Designing a nanobody against a cytosolic protein

The target, a cytosolic protein or one domain of it: MSHHKHRRSIVNRLARIEGHVRSIKEMAQQDRDCGDLLIQIAAVRKALDNTGKLILRDHLEGCVVEAIRSGNQEKVLGDLKDALDKFIR

The starting nanobody: DVQLVESGGGLVQAGGSLGLSCAASGTIADFNEMGWYRQAPGKQREMVATSFSGGGTDYADSAKGRFTISRDNAKNTVYLQMNSLKPEDTAVYYCNYYDLPPRFDDYDYWGQGTQVTVSS

Computed backbone of the complex, before any changes:
């Protein structure tokens, strides 16, 4: 096969974002058009949002497991609310 | 799905030059990231150069000044011009494609790789 799909980890997602931001900085240094910069920034914003959603989903899954094992639903719900508030605000 | 077809690898003497090409076909996003990674025996795959379809490039430190990535958006093709090649550039070079903005699934696509061998 000349191609294959690969689901990326949090670290790999952040590594791609880092390279992309570095590229945008160089475009800005070269006085590239505002529209070009904004398109690239929008792509980076989406990539960061997706990474954050994955982190939050992983946290939620961990909270569910902890609630089942410990039976401390009030604490777990509180921790989840805190994480959600930090991401959305 | 995206398919990637690489070409241009081979054997070259140290100090020489080689050009790689990678054409993408299938369901190609209006904006995308295409680039070159390489893997030498016993080493991890590493980024060499990346091109963003809206403009902009990124290079590994080892490639800066020697390698140039370019792109033809109409053909969905990316090129890597490698100059001043060294034996340590010997590796399998892989083309990579990634949609921009990424979907939540965040899949990327890889070619099968092309061997570049730099003799001393």
């Amino acid at each position: 096969m000349s191609h294959h799909k690969h689901r990326r980890s949090i670290v790999n997602r952040l590594a791609r974002i880092e390279g992309h931001v570095r590229s945008i900085k160089e475009m800005a240094q070269q006085d590239r058009d505002c529209g070009d910069l904004l398109i690239q920034i929008a792509a980076v914003r989406k990539a960061l949002d997706n990474t954050g959603k994955l982190i939050l989903r992983d946290h939620l899954e961990g909270c569910v497991v902890e609630a089942i094992r410990s039976g401390n639903q009030e604490k777990v719900l509180g921790d989840l609310k805190d994480a959600l508030d930090k991401f959305i605000r | 799905d995206v398919q990637l077809v690489e070409s241009g690898g081979g054997l070259v003497q140290a100090g020489g030059s080689l050009g790689l090409s990678c054409a993408a076909s299938g369901t190609i996003a209006d904006f995308n990231e295409m680039g070159w990674y390489r893997q030498a025996p016993g080493k991890q795959r590493e980024m060499v150069a990346t091109s963003f379809s809206g403009g902009g490039t990124d290079y590994a430190d080892s490639a800066k000044g020697r390698f140039t990535i370019s792109r033809d958006n109409a053909k969905n093709t990316v090129y890597l011009q490698m100059n001043s090649l060294k034996p340590e550039d010997t590796a399998v070079y892989y083309c990579n494609y990634y949609d921009l903005p990424p979907r939540f699934d965040d899949y990327d696509y890889w070619g099968q790789g092309t061997q570049v061998t730099v003799s001393s």

The site is a helical surface where basic target residues, including Arg13, Arg16 and Arg22, lie alongside small ones such as Gly19, Ser23 and Ala43. The nanobody meets it mainly through its binding loops, CDR1, CDR2 and CDR3. Numbering runs sequentially along each chain, without an antibody scheme. All structures and binding effects here are computed predictions, not measurements. Each trial alters the running best, initially the starting nanobody.

1. What follows from asparagine in place of Asp105 and glycine in place of Tyr107? In CDR3, Asp105 grazes the target, while Tyr107 rests on target residues Lys5, His6 and Arg7. The pair is predicted to be tolerated, with no real gain, and is not kept. Neither replacement makes steady contact and the pose shifts, suggesting that the tyrosine's contacts are dispensable.

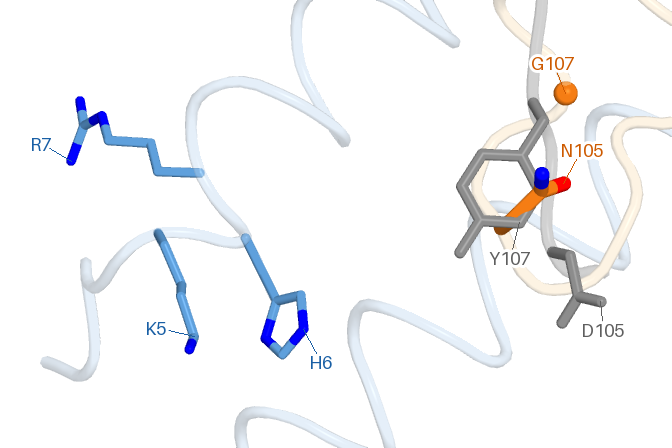
Gly107 and Asn105 near target Lys5, His6 and Arg7, with old side chains gray, new ones orange and target residues blue. Throughout, dashed lines are the polar contacts of just the one model drawn; some don't hold up in repeat predictions, and the text doesn't count them.

2. How does glutamine fare in place of both Gly56 and Asp106? Gly56, in CDR2, skims target Ser23, Met27 and Arg32, and Asp106 forms a salt bridge with target Arg13. Together they are predicted to be severely damaging. No reliable pose emerges; crowding at 56 or the lost charge at 106 could be responsible.

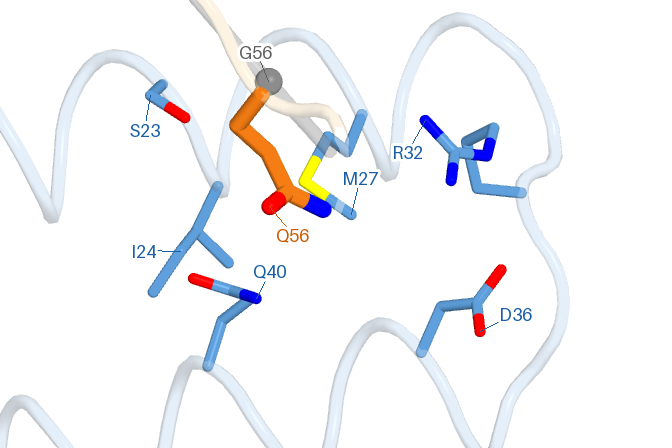
Gln56 overlaid on the earlier pose, near target Ser23, Met27 and Arg32.

3. What about tyrosine in place of Phe52 and valine in place of Pro101? Phe52, in CDR2, lies against target His20 and Ser23, and Pro101, in CDR3, against target Ala43 and Lys46. The pair is predicted to be advantageous and becomes the running best. The pose shifts, with valine retaining proline's partners. Tyrosine's hydroxyl hydrogen-bonds to the target backbone at Gly19 and His20, plausibly anchoring the ring, and framework Tyr37 now bonds to target Arg16.

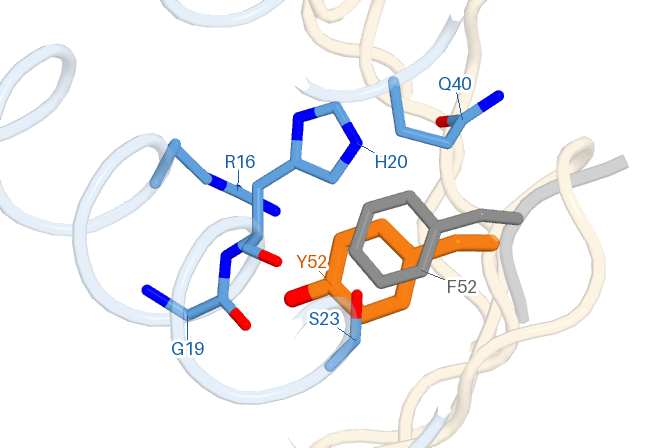
Tyrosine in place of Phe52, near target Gly19, His20 and Ser23.

4. What does lysine do in place of both Gly54 and Tyr107? The Gly54 backbone bonds to target Arg32, while Tyr107 by now has no steady contact. This combination is predicted to be advantageous and is carried forward. Lys54 leans on target Gln40, the nanobody backbone at 54 and 55 bonds to that glutamine, and the Thr57 backbone bonds to target Ser23. Lys107 finds no lasting partner, so a better-seated CDR2 is the likelier explanation.

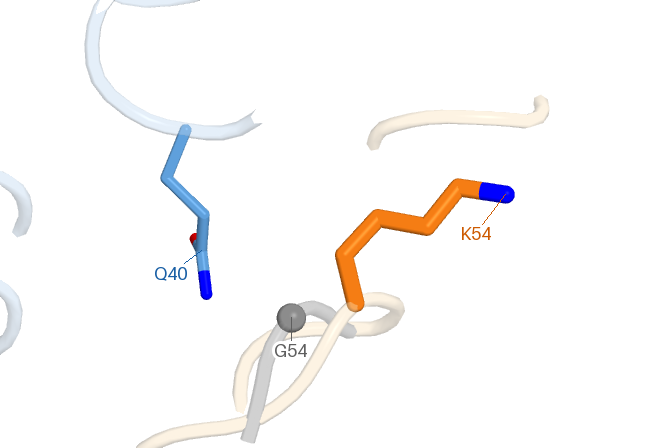
Lysine in place of Gly54, beside target Gln40.

5. How do glutamate in place of Asn96 and tryptophan in place of Arg103 perform? In CDR3, Asn96 hydrogen-bonds to target Arg16, and the Arg103 backbone to target Arg13. The prediction is that they are damaging. Glu96 gains a salt bridge to Arg16 and Trp103 meets target Asn50 and Lys53, but the nanobody loses Tyr37's bond to Arg16 and Leu100's contact with target His20. The gains may come at their neighbors' expense.

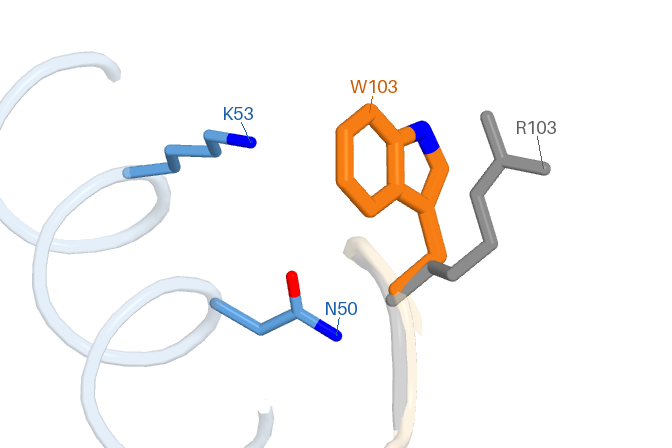
Tryptophan in place of Arg103, beside target Asn50 and Lys53.

6. What happens with threonine in place of Glu33 and phenylalanine in place of Tyr52? Glu33, in CDR1, forms a salt bridge with target Arg16, and Tyr52 bonds to the target backbone. The pair is predicted to be severely damaging. Threonine hardly reaches Arg16, while phenylalanine keeps the ring contacts without the hydrogen bonds. Losing two polar links at once probably explains the drop.

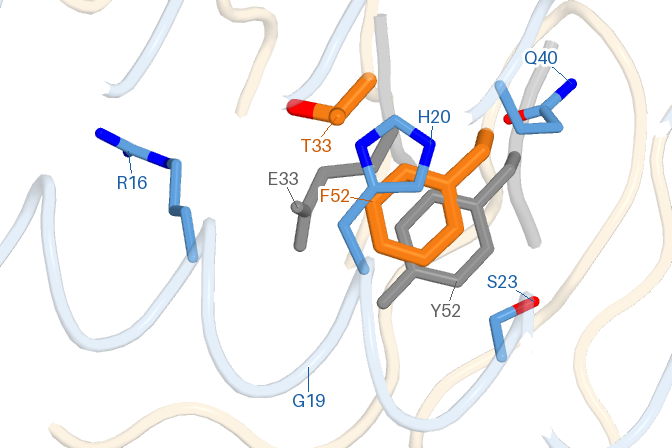
Phe52 and Thr33 near target Arg16, Gly19, His20 and Ser23.

7. What if those two substitutions are joined by glycine in place of Pro102 and glutamate in place of Arg103? Both CDR3 residues bond through their backbones to target Arg13, and Pro102 also to target Asn50. This set too is predicted to be severely damaging. The backbone bonds survive and Glu103 pairs with target Lys53, apparently too little to offset the losses at 33 and 52.

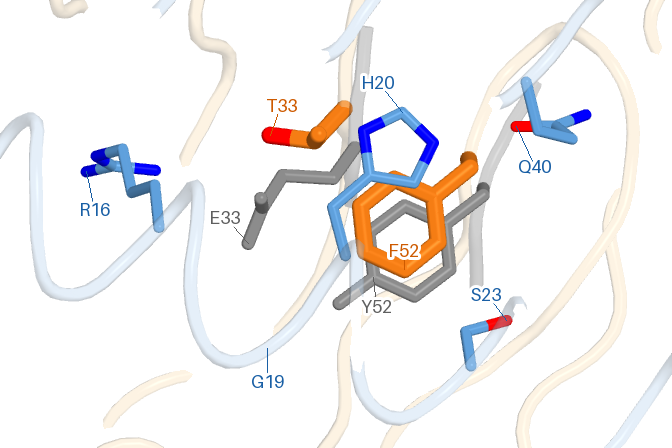
Phe52 and Thr33 in this variant, near target Arg16, Gly19 and His20.

8. What comes of tryptophan in place of Phe31, leucine in place of Asp58, and isoleucine in place of both Leu100 and Val101? On the target, Phe31 touches Ile39 and Ala43, Asp58 forms a salt bridge with Arg22, Leu100 touches His20, and Val101 meets Ala43 and Lys46. The set is predicted to be advantageous and becomes the running best. Trp31 adds target Gln40, Leu58 covers target Gly19, Arg22 and Ser23, and both isoleucines keep their predecessors' partners. Framework Lys64 also pairs with target Glu26. Broader nonpolar contact may outweigh the lost salt bridge, though no single substitution can be credited.

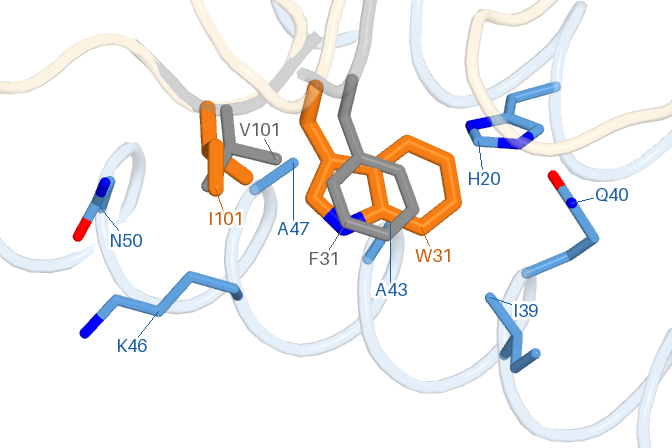
Ile101 and Trp31 near target Ile39, Gln40, Ala43 and Lys46.

9. How do glutamine in place of Asn96 and arginine in place of Pro102 fare? Asn96 bonds to target Arg16; Pro102 rests on target Arg13, with backbone bonds to it and Asn50. They are predicted to be damaging. Both replacements keep those contacts, but nanobody Phe104 loses its backbone bond to Arg13, and Asp108 its salt bridge to Arg16. The longer side chains may unsettle CDR3.

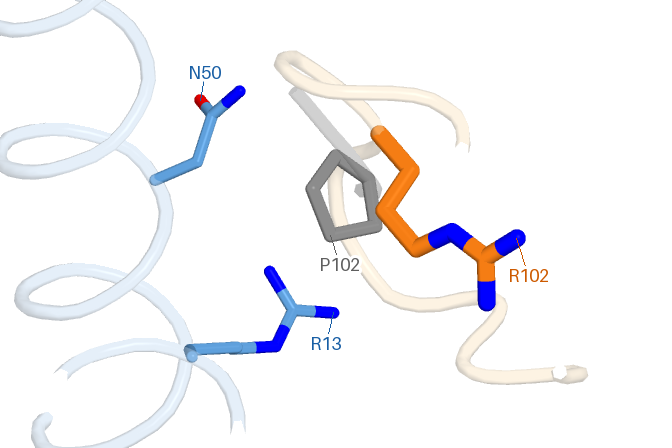
Arginine in place of Pro102, beside target Arg13 and Asn50.

10. What about aspartate in place of Tyr52 and histidine in place of Gly55? Tyr52 sits against target His20 and Ser23, and the Gly55 backbone bonds to target Gln40. Severe damage is predicted. The variant has no dependable pose, perhaps because aspartate cannot fill the ring's space or histidine crowds the loop.

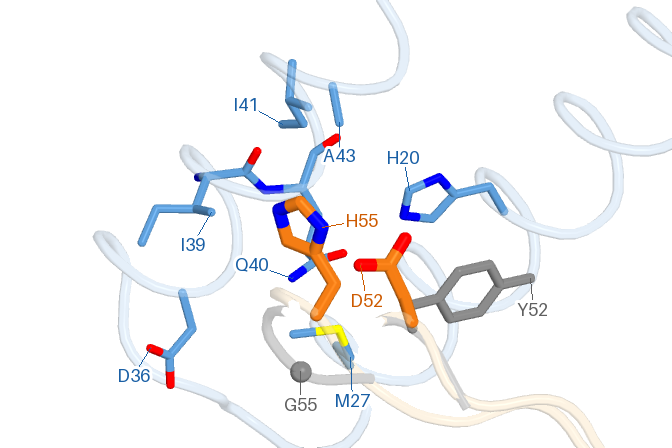
Asp52 and His55 overlaid on the earlier pose, near target His20, Ile39 and Gln40.

11. What results from methionine in place of Tyr52 with arginine in place of Pro102? The tyrosine bonds to the target backbone, and the proline lies on target Arg13. These are predicted to be severely damaging. Methionine keeps only the contact with target His20, and Arg102 brings positive charge close to Arg13. Lost anchoring and repulsion may both contribute.

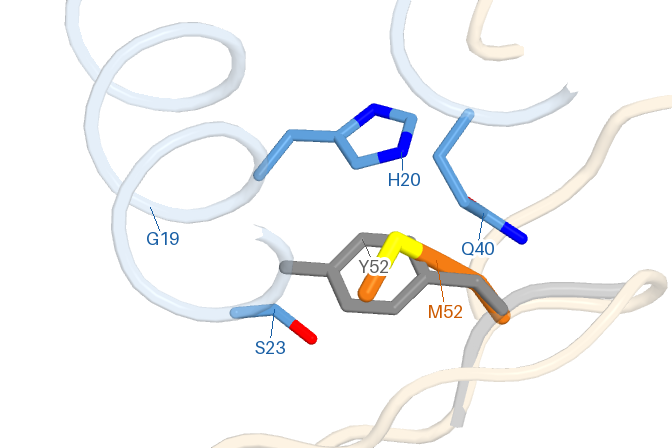
Methionine in place of Tyr52, near target Gly19, His20 and Ser23.

12. What follows from asparagine in place of Glu33, methionine in place of Tyr52, arginine in place of Lys54 and proline in place of Asp108? Both acids pair with target Arg16, Tyr52 bonds at target Gly19 and His20, and Lys54 touches target Ile39 and Gln40. The four are predicted to be severely damaging. Arg16 loses both salt bridges and its bonds from nanobody Tyr37 and Asn96, while Met52 and Arg54 keep only some contacts. Dismantling the network around Arg16 is probably a major cost.

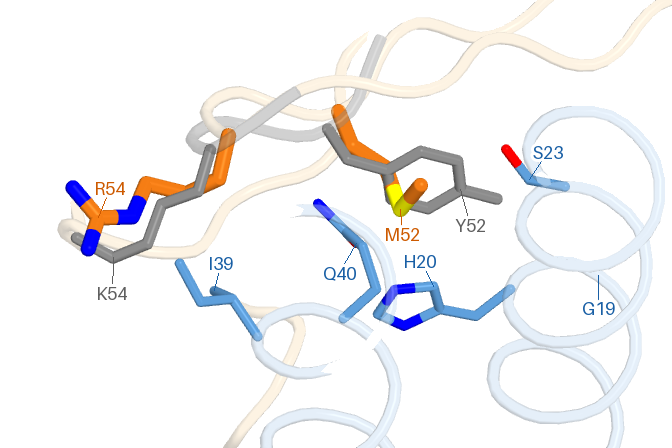
Met52 and Arg54 near target His20, Ser23, Ile39 and Gln40.

13. How do phenylalanine in place of Leu58 and tyrosine in place of Asn96 perform? Leu58 covers target Gly19, Arg22 and Ser23, and Asn96 bonds to target Arg16. Here the substitutions are predicted to be severely damaging. No convincing pose is found, and either ring may be too bulky for its position.

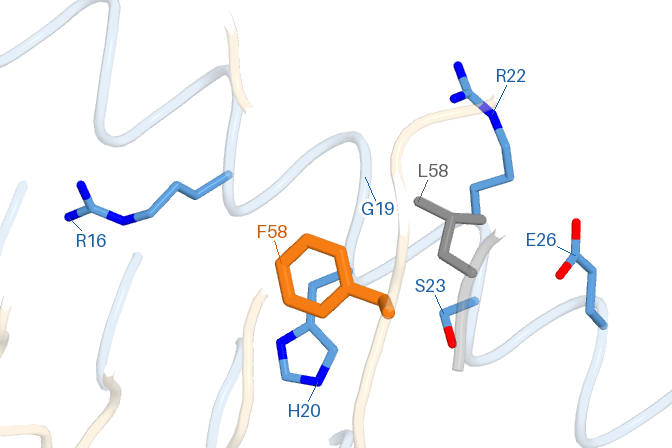
Phenylalanine in place of Leu58, near target Gly19, Arg22 and Ser23.

14. What happens with phenylalanine in place of Tyr52, leucine in place of Ile100, glycine in place of Pro102 and glutamate in place of Arg103? The first two touch target His20, and the others bond to target Arg13. The combination is predicted to be damaging. Glu103 again pairs with target Lys53, but Phe52 lacks the hydroxyl's bonds and Gly102 loses the bond to target Asn50. The new charge pair seemingly cannot compensate.

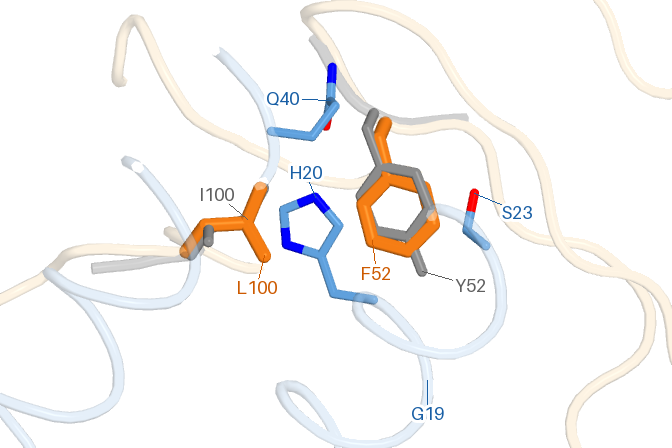
Phe52 and Leu100 near target Gly19, His20 and Ser23.

15. What do glutamate in place of Tyr98 and lysine in place of Ile101 do? In CDR3, Tyr98 lies against target Arg16, and Ile101 against target Ala43 and Lys46. This pair is predicted to be severely damaging. With no trustworthy pose, the cause is uncertain: glutamate gives up a ring that supports Arg16, and lysine may be repelled by Lys46.

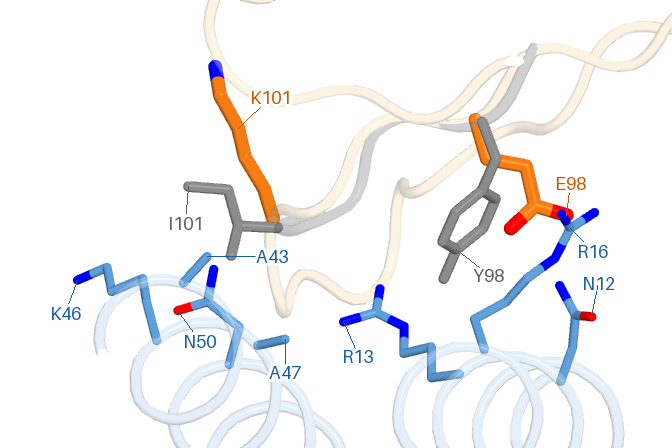
Glu98 and Lys101 overlaid on the earlier pose, near target Arg16, Ala43 and Lys46.

16. What about tyrosine in place of Leu58 and methionine in place of Phe104? Leu58 spans target Gly19, Arg22 and Ser23, while Phe104, in CDR3, rests on target Lys53, Leu54 and Arg57. In the prediction they are damaging. Methionine retains all of phenylalanine's partners, whereas Tyr58 touches only Arg22. That points toward a poorer fit at 58, without clearing the methionine.

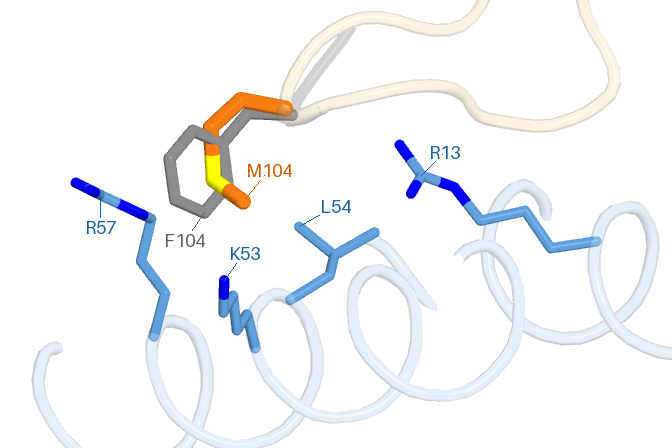
Methionine in place of Phe104, beside target Lys53, Leu54 and Arg57.

17. What comes of phenylalanine in place of Tyr52, asparagine in place of Leu58, leucine in place of Ile100 and glycine in place of Pro102? The first three cover the target between Gly19 and Ser23, and Pro102 meets target Arg13 and Asn50. The set is predicted to be damaging. Asn58 bonds to the Gly19 backbone but leaves target Arg22 and Ser23, Leu100 only brushes His20, and the bonds from 52 and to Asn50 vanish. A generally looser fit is the likely cause.

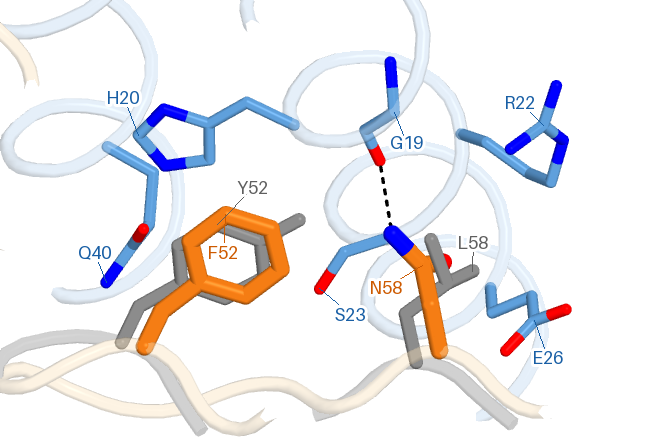
Phe52 and Asn58 near target Gly19, His20, Arg22 and Ser23.

18. How do glutamine in place of Glu33 and threonine in place of Pro102 fare? Glu33 pairs with target Arg16, and the Pro102 backbone bonds to target Arg13 and Asn50. Both together are predicted to be tolerated, leaving the running best unchanged. Threonine preserves the backbone bonds, while glutamine scarcely touches Arg16. This salt bridge therefore seems expendable here, so its loss alone may not explain the earlier drops.

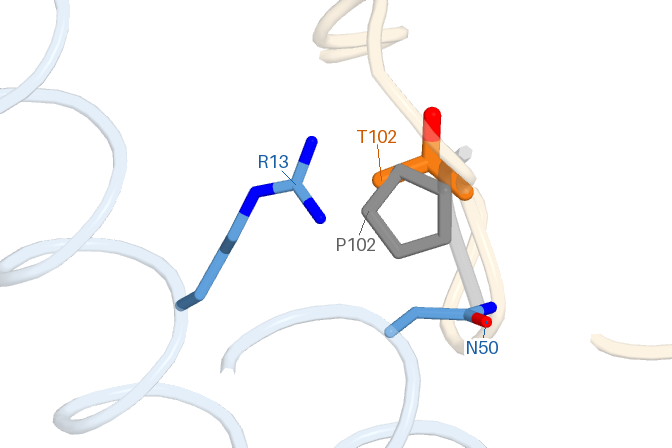
Threonine in place of Pro102, beside target Arg13 and Asn50.

19. What results from phenylalanine in place of Trp31 and threonine in place of Asp105? Trp31 touches target Ile39, Gln40 and Ala43, and Asp105 grazes target Arg13. The pair is predicted to be tolerated, making little difference, and is not adopted. Phenylalanine gives up Gln40 but keeps the two nonpolar partners, and threonine stays peripheral. The smaller ring appears sufficient.

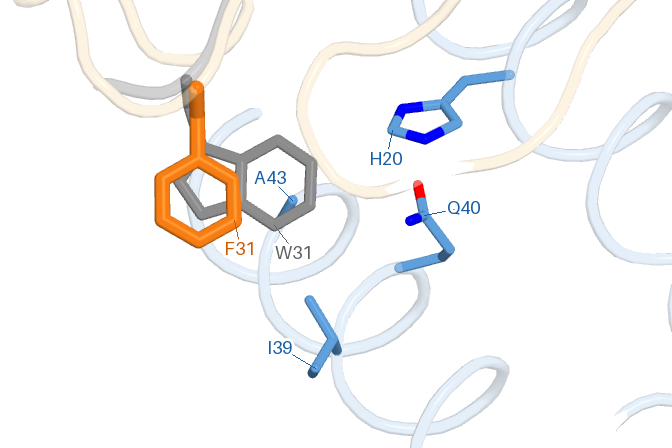
Phenylalanine in place of Trp31, near target Ile39, Gln40 and Ala43.

The overall best comes from trial 8 and carries Trp31, Tyr52, Lys54, Leu58, Ile100, Ile101 and Lys107. It is predicted to bind far better than the start, with a confidently modelled interface.

Its sequence: DVQLVESGGGLVQAGGSLGLSCAASGTIADWNEMGWYRQAPGKQREMVATSYSKGGTLYADSAKGRFTISRDNAKNTVYLQMNSLKPEDTAVYYCNYYDIIPRFDDKDYWGQGTQVTVSS

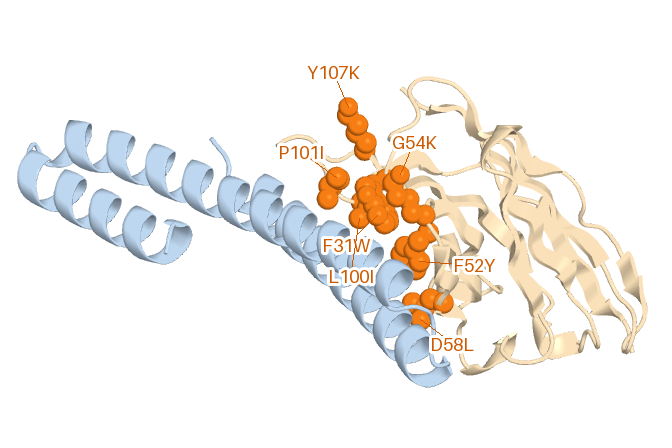
The final complex, with the target pale blue, the nanobody pale orange and side chains that differ from the start as orange spheres.

Against this target, the predictions favor tyrosine at nanobody position 52, its ring on target His20 and Ser23 and its hydroxyl bonded to the helix backbone. Every variant that replaces it does worse, although always alongside other substitutions. They also favor an aromatic ring at 31, leucine at 58 and branched nonpolar side chains at 100 and 101, with Lys54 and Gly55 seating CDR2 against target Gln40.

Target Arg16 is best served by a network of nanobody Glu33, Tyr37, Asn96, Tyr98 and Asp108, of which Glu33 can give way to glutamine. Target Arg13 takes backbone bonds from positions 102 to 104 and a salt bridge from Asp106, while Phe104 covers target Leu54 and its basic neighbors. Positions 105 and 107 look permissive.

On the evidence of combined substitutions, the predictions disfavor larger residues at 55, 56 and 96, rings at 58, and positive charge at 101 or 102. Even on this basic surface, a new salt bridge does not ensure a predicted gain when existing contacts are lost.